Side-chain replacements in a minibinder against MAGI-2

The target was a PDZ domain from MAGI-2 (Membrane Associated Guanylate Kinase Inverted-2), a scaffolding protein. The binder was a 93-residue minibinder.

Target sequence: GSSGSSGYKELDVHLRRMESGFGFRILGGDEPGQPILIGAVIAMGSADRDGRLHPGDELVYVDGIPVAGKTHRYVIDLMHHAARNGQVNLTVRRKVLSGPSSG

Starting binder sequence: QSAVLESEEAPNLTVEIEDDRERGLVTLTAFVRRGGQLDSEMIVLAREPGPYRVDLEFRGQPRYILDVEITEDSVTVSLMADGRELARVRLAQ

Predicted complex (target, then binder):
């Protein structure tokens, strides 16, 4: 559910590795405070076939390890370990749009 | 075994290669830097002999291709653009 002036929800997404990896691109995390985002979902890849991951989702956990405030490299290293294990559990945060409102 | 593939003709692109013989995987992680943003894609190949062609389609960049040759004893990765080889690395043994 949502709370406060802007709402977010967290989703746990489980992906199995395919020949193309997990099938998404990672964006951001190059400066302190810059969030790490799902940059793209690759057509016909694991994330696309699962259907739950969306571009713009903020990545907050990889296999239960918090990544908020971490660098792009830190996340890539975690994804490397996940690829060796054949699967990954992601927790992403997504902005939830409230119902209709007048300006 | 791991290596880094870079070229002065593709200054915004770095490719990291890992040959994990124990797990039978070859992992390619491509990074593109654009101003203050880093964009990356990870490709994981089963370590089976043969040629592989990986298209890298990063927004705002030339179309790069990774030509990968896997043999029992080696992995060779060539960075290609516009039909030209920009860089090559070989991980052996």

The site on the target comprised a strand bearing Arg25, Ile26 and Leu27, a helix running from His72 to Arg84, and neighboring loops that included Arg17 and Gly21. The binder's fourth strand paired with the target's strand, while its second and third strands faced the helix.

All structures and outcomes here are computer predictions, not measurements. Each trial replaced binder residues in the running best, initially the starting design, and was compared with it.

Trial 1. Leucine 25 was changed to tryptophan and leucine 45 to asparagine. Leu25 had packed against target Arg17, while Leu45 only grazed target Glu19. What the pair did, basically, was sharply reduce predicted binding, and it was dropped. No reliable pose emerged. Tryptophan may have been too bulky, but its effect could not be separated from the asparagine's.

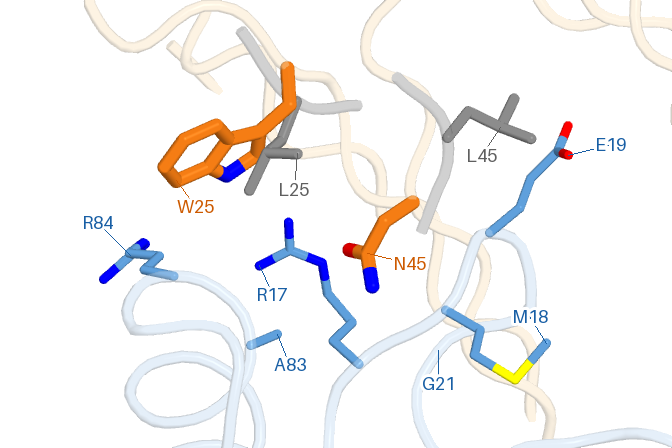
Leucine 25 to tryptophan and leucine 45 to asparagine, overlaid on the earlier pose near target Arg17, Glu19 and Arg84, with old side chains gray, new ones orange and target residues blue. In every panel, a dashed line is a polar contact in that particular model; the text follows the consensus of the predictions, so the two can differ.

Trial 2. Glutamate 16, which formed a salt bridge with target Arg73, became aspartate. As far as predicted binding went, this was highly detrimental, and Glu16 stayed. The variant could not be placed with confidence. Aspartate keeps the charge but is one methylene shorter, so it may have failed to reach the arginine.

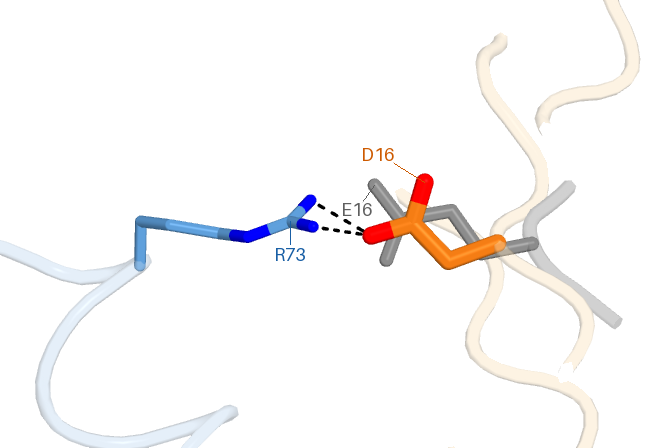
Glutamate 16 to aspartate, beside target Arg73.

Trial 3. The replacements were leucine 25 to aspartate and glutamine 37 to lysine, at positions resting on target Arg17 and Leu27, respectively. In this variant, predicted recognition of the target was poorer, and neither was kept. The pose was uncertain. An acid near an arginine looks attractive, but it may not have repaid the loss of leucine's packing, and the lysine could also have contributed.

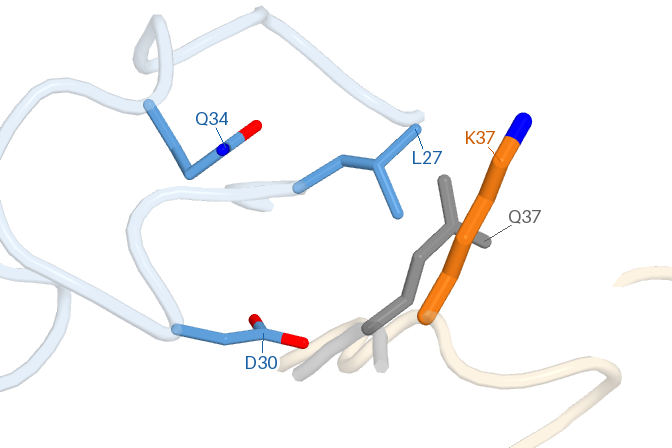
Glutamine 37 to lysine, near target Leu27, Asp30 and Gln34.

Trial 4. This trial combined leucine 38 to glutamate, methionine 42 to leucine, valine 44 to leucine and glutamate 57 to aspartate. Leu38 had made backbone hydrogen bonds to target Gly28 and His72 and packed on the latter. Met42 lay against target Met79 and His80, Val44 against target Arg17 and Gly21, and Glu57 had a backbone hydrogen bond with target Arg25. Were the binder to take on all four, the expected result would be a large loss of binding, so they were discarded. With no trustworthy pose, the cause remained unresolved.

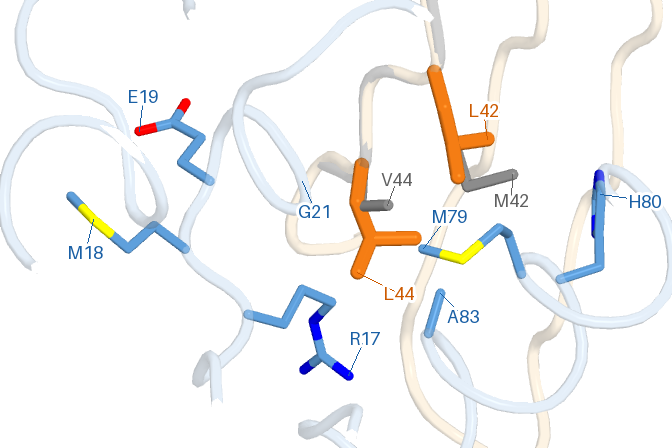
Methionine 42 to leucine and valine 44 to leucine, overlaid on the earlier pose near target Arg17, Gly21, Met79 and His80.

Trial 5. Glutamate 16 became valine and serine 40 became aspartate. Glu16 had paired with target Arg73, while Ser40 hydrogen-bonded to target His72 and, backbone to backbone, to target Ile26. For this variant, the interface was predicted to bind worse, and the starting design stood. No dependable pose was found. Valine cannot form a salt bridge, which made it a plausible but unproven cause.

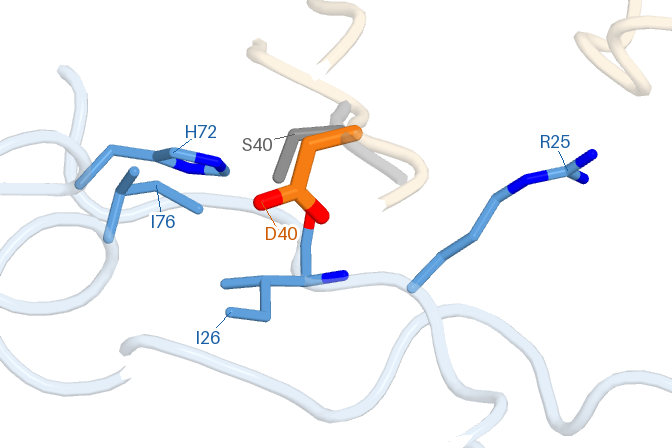
Serine 40 to aspartate, overlaid on the earlier pose near target Ile26, His72 and Ile76.

Trial 6. Aspartate 39, which packed on target Leu27, was changed to proline, and leucine 45, at the fringe of target Glu19, to methionine. The variant lost much of its predicted affinity and was set aside. Its placement was uncertain. Proline lacks a backbone NH and fits strands poorly, so it may have disturbed the pairing on either side, though it was not tested alone.

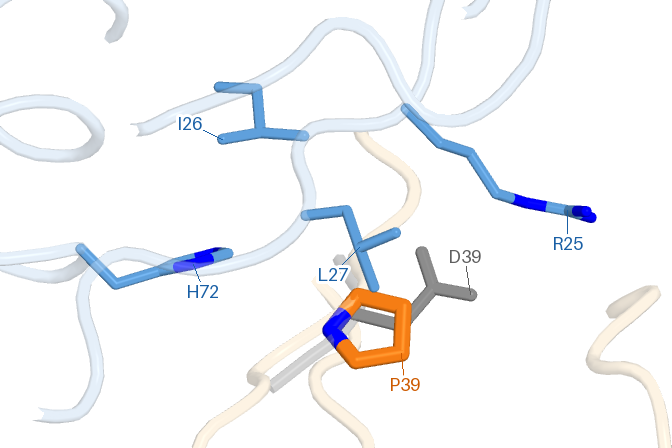
Aspartate 39 to proline, overlaid on the earlier pose near target Arg25, Ile26 and Leu27.

Trial 7. Leucine 25, against target Arg17, was changed to histidine. What this did, basically, was greatly reduce predicted binding, so leucine remained. There was no reliable pose to inspect, but a polar ring may have suited this arginine-flanked spot less well than an aliphatic side chain.

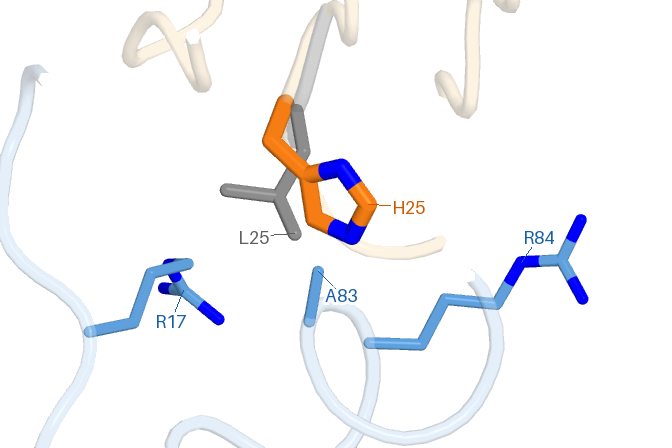
Leucine 25 to histidine, overlaid on the earlier pose near target Arg17, Ala83 and Arg84.

Trial 8. Aspartate 39, resting on target Leu27, became glutamate. As far as predicted binding went, this was highly beneficial, and the variant became the running best. Glu39 packed on target Arg25 as well as Leu27, and binder Leu38 gained contact with target Asp30. Binder Thr29 lost its hydrogen bond to target His80, and binder Phe31 its contact with target Arg73. The extra methylene probably let the acid reach across the target's strand, and glutamate also generally suits strands better than aspartate.

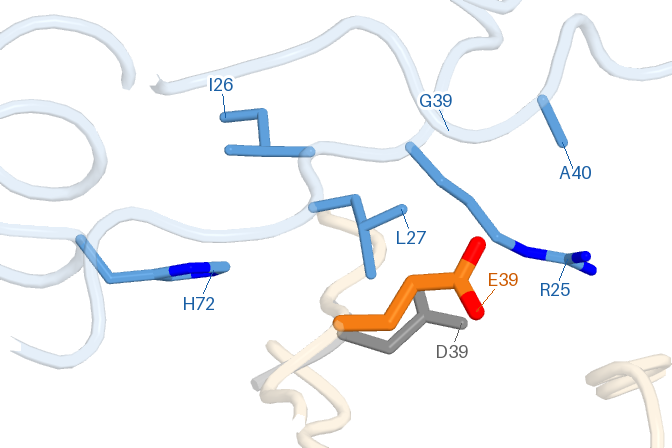
Aspartate 39 to glutamate, near target Arg25, Ile26 and Leu27.

Trial 9. Arginine 23 and isoleucine 43 were each changed to glutamine. Arg23 had packed on target Arg84 despite their like charges, and Ile43 on target Ser20. In this variant, predicted recognition was much poorer, and both replacements were dropped. No convincing pose emerged. Losing a strand-favoring isoleucine may have outweighed any relief of repulsion.

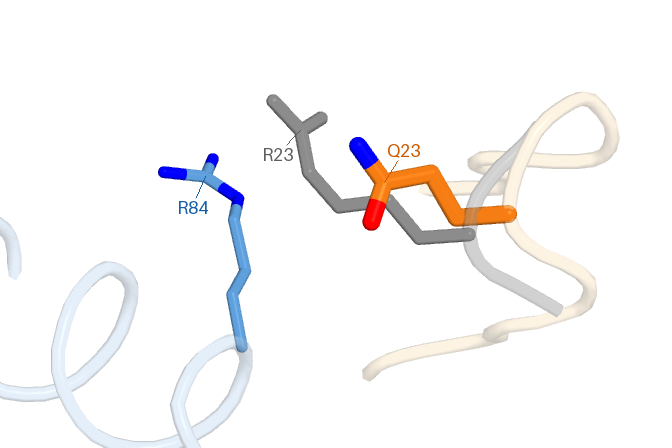
Arginine 23 to glutamine, overlaid on the earlier pose beside target Arg84.

Trial 10. Glutamate 39 and glutamate 57 each became glutamine. The first had packed on target Arg25 and Leu27, and the second had a backbone hydrogen bond with that same arginine. Were the binder to adopt both, the predicted result would be a large loss of binding, so the glutamates stayed. The pose was unreliable. Since glutamine nearly matches glutamate in size, negative charge near target Arg25 probably mattered at one or both positions.

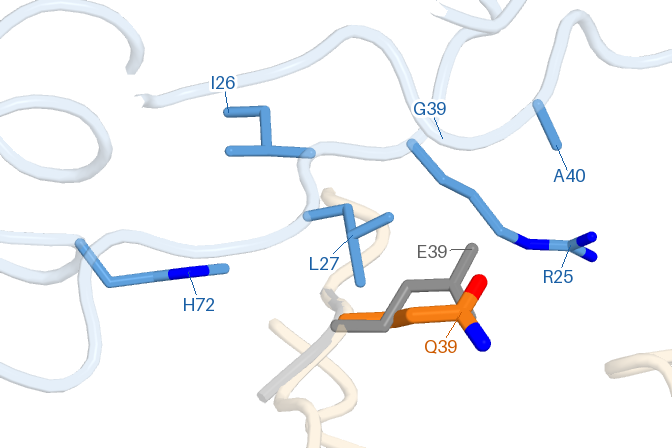
Glutamate 39 to glutamine, near target Arg25 and Leu27.

Trial 11. Leucine 25, on target Arg17, became histidine, and glutamate 41 became tryptophan. Glu41 had packed on target Arg25 and Ile42 and formed a salt bridge with the arginine. For this variant, the modelled interface bound worse, and it was not kept. His25 hydrogen-bonded to target Arg17. Trp41 kept the packing, lost the salt bridge and hydrogen-bonded to the backbone of target Ser20, while binder Val44 lost contact with target Gly21. Histidine had already been costly alone, so tryptophan was not necessarily responsible.

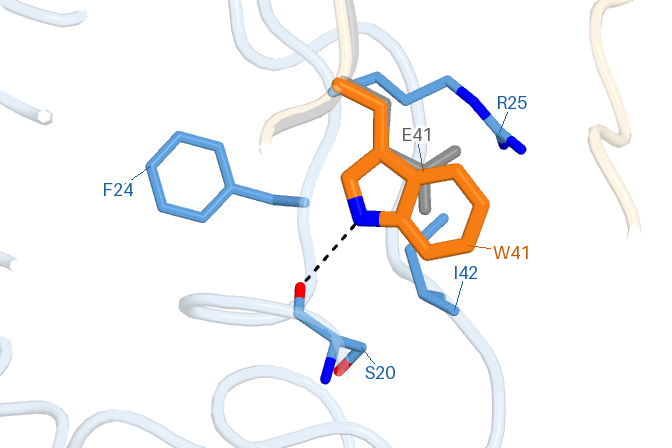
Glutamate 41 to tryptophan, near target Ser20, Arg25 and Ile42.

Trial 12. Glutamate 41, in contact with target Arg25 and Ile42, was changed to aspartate. The variant lost a great deal of predicted affinity and was discarded. Asp41 kept the salt bridge to target Arg25 but no longer reached target Ile42, and binder Ile43 came away from target Ser20. Charge alone was apparently insufficient here without length.

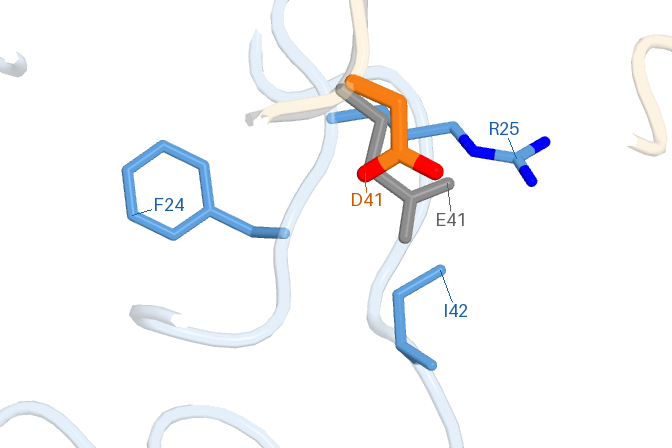
Glutamate 41 to aspartate, near target Phe24, Arg25 and Ile42.

Trial 13. The replacements were glutamate 18 to leucine, leucine 25 to isoleucine, methionine 42 to arginine and glutamate 57 to alanine. On the target, Glu18 had hydrogen-bonded to His80 and formed a salt bridge with Arg84, Leu25 had touched Arg17, Met42 had touched Met79 and His80, and Glu57 had engaged Arg25. What the set did, basically, was severely reduce predicted binding, and none was kept. No firm pose resulted. Removing acids and adding arginine probably suited this basic surface poorly, though no single replacement could be blamed.

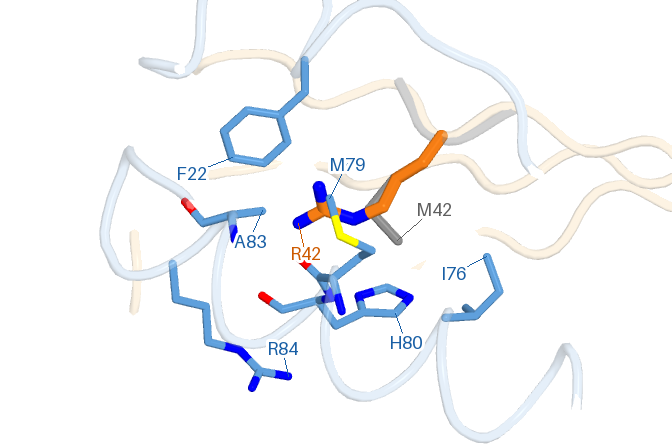
Methionine 42 to arginine, overlaid on the earlier pose near target Met79, His80 and Arg84.

Trial 14. Valine 44, against target Arg17 and Gly21, became leucine. As far as predicted binding went, this was strongly detrimental, and valine stayed. Leu44 still touched target Gly21 but traded target Arg17 for Ala83. The smaller, beta-branched valine probably fitted better beside this loop, which may also partly explain trial 4.

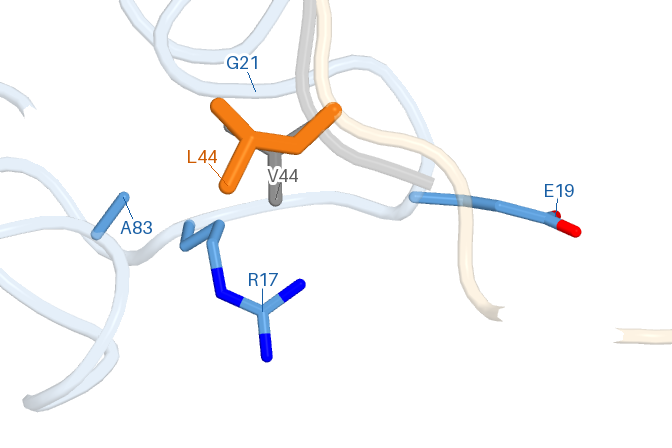
Valine 44 to leucine, near target Arg17, Gly21 and Ala83.

Trial 15. Glutamine 37, on target Leu27, became leucine, and glutamate 41, on target Arg25 and Ile42, became glutamine. In this variant, predicted recognition was better, and it became the running best. Leu37 offered target Leu27 a nonpolar partner. Gln41 kept its packing and exchanged the salt bridge for a hydrogen bond to target Arg25. Either could have supplied the gain, but alongside trial 12 this suggested that reach mattered more than charge at position 41.

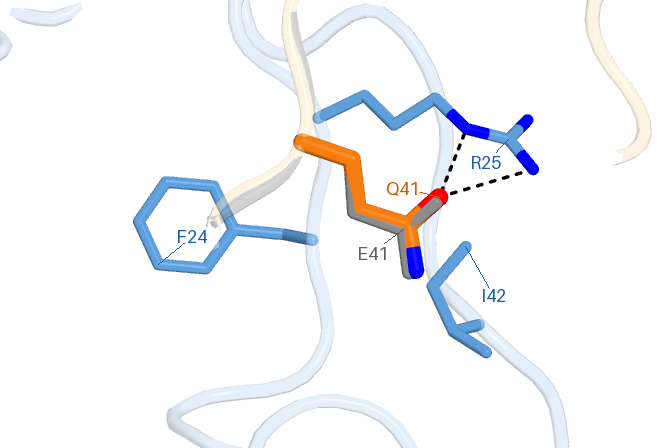
Glutamate 41 to glutamine, near target Phe24, Arg25 and Ile42.

Trial 16. Threonine 27, which packed on target His80, was changed to isoleucine. Were the binder to take this on, the expected result would be essentially no change in binding, so threonine remained. Ile27 only brushed target His80, and binder Glu18 lost its hydrogen bond to that histidine. Binder Met42 gained contact with target Phe22 and Ala83, so gains and losses may have cancelled.

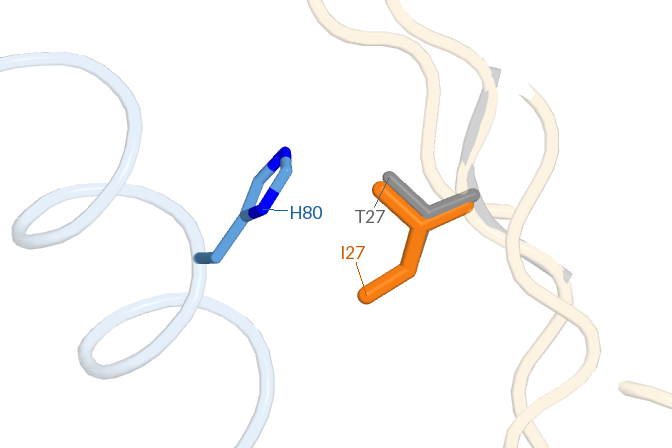
Threonine 27 to isoleucine, beside target His80.

Trial 17. This trial combined arginine 23 to histidine, threonine 29 to valine, alanine 46 to serine and alanine 81 to glutamine. Arg23 had lain against target Arg84 and Thr29 against target Ile76, while neither alanine had a steady target contact. For this variant, the interface was predicted to bind better, and all four entered the running best. His23 kept its packing without the like-charge repulsion, Val29 met target Ile76 with a fully nonpolar side chain, and Ser46 and Gln81 made no steady contact. The first two were the likelier contributors, though neither was isolated.

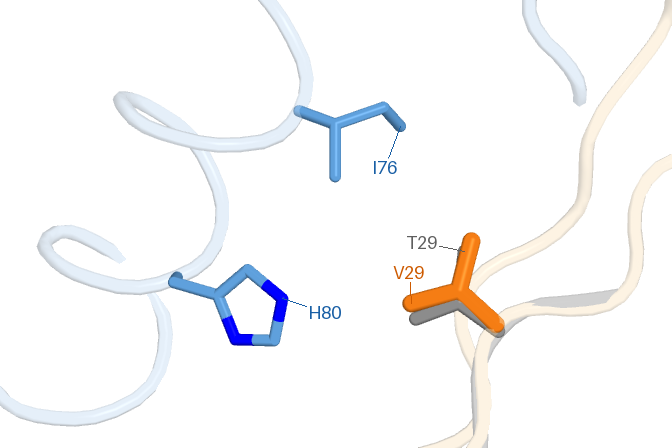
Threonine 29 to valine, near target Ile76 and His80.

Trial 18. The replacements were histidine 23 to tyrosine, arginine 34 to methionine, leucine 38 to isoleucine and serine 40 to aspartate. On the target, His23 had touched Arg84, Arg34 had grazed Leu27, Leu38 had met Gly28, Asp30 and His72, and Ser40 had bonded to Ile26 and His72. The variant roughly kept its predicted affinity and was not carried forward. Tyr23, Ile38 and Asp40 preserved those contacts, while Met34 had no steady partner. Asp40 added packing on target Ile26 and Ile76, but binder Phe31 lost contact with the latter. This tolerance of aspartate pointed toward Val16 as the cause in trial 5, although the backgrounds differed.

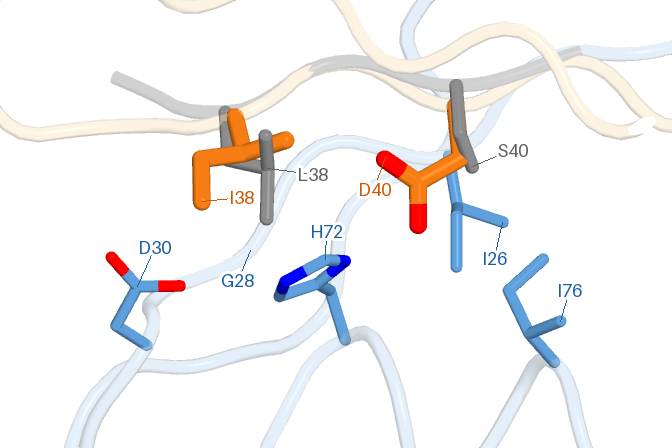
Serine 40 to aspartate and leucine 38 to isoleucine, near target Ile26, Gly28, His72 and Ile76.

Trial 19. Histidine 23, against target Arg84, became glutamine. What this did, basically, was leave predicted binding about as it was, and histidine stayed. Gln23 also packed on the arginine, suggesting that the position accepted various uncharged side chains and that Gln43 was the likelier problem in trial 9.

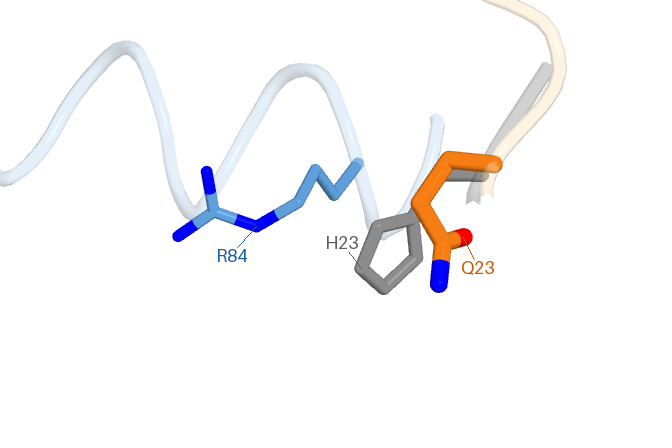
Histidine 23 to glutamine, beside target Arg84.

The best design overall came from trial 17 and carried the replacements of trials 8, 15 and 17. Its interface was modelled with confidence, and it was predicted to bind far better than the starting design.

Final binder sequence: QSAVLESEEAPNLTVEIEDDREHGLVTLVAFVRRGGLLESQMIVLSREPGPYRVDLEFRGQPRYILDVEITEDSVTVSLMQDGRELARVRLAQ

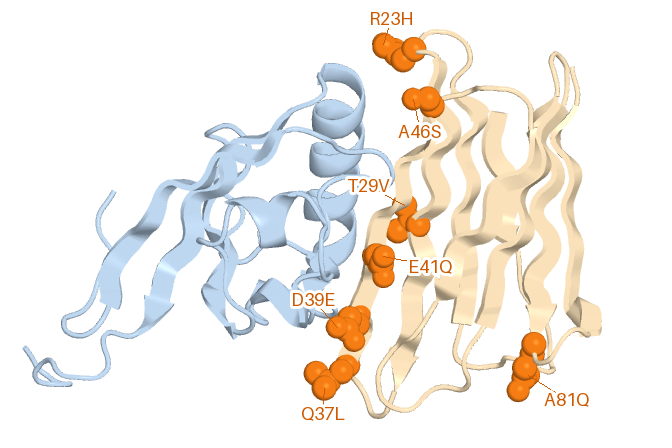
The final complex, with the target pale blue, the binder pale orange and side chains that differ from the start shown as orange spheres.

The predictions favored a binder whose strand paired with target Ile26 and Gly28 through the backbone of positions 40 and 38. Along that strand, they favored glutamate at 39, spanning target Arg25 and Leu27, and a long side chain such as glutamine at 41, reaching target Ile42. Compact valine suited position 44, and leucine was preferred at 25, near the target's arginines.

Facing the target's helix, the favored design used binder Glu16 for target Arg73, and binder Glu18 and Asp20 for target Arg84, with an uncharged residue at 23. Nonpolar binder Val29 and Phe31 covered target Ile76, and binder Met42 lay on target Met79 and His80.

The clearest things to avoid were the shorter aspartate at binder positions 16, 39 and 41, leucine at 44 and histidine at 25. Combined replacements also cautioned against proline in the paired strand and against neutralizing Glu39 and Glu57 together. On this arginine-rich site, the predictions favored the right reach as much as the right charge.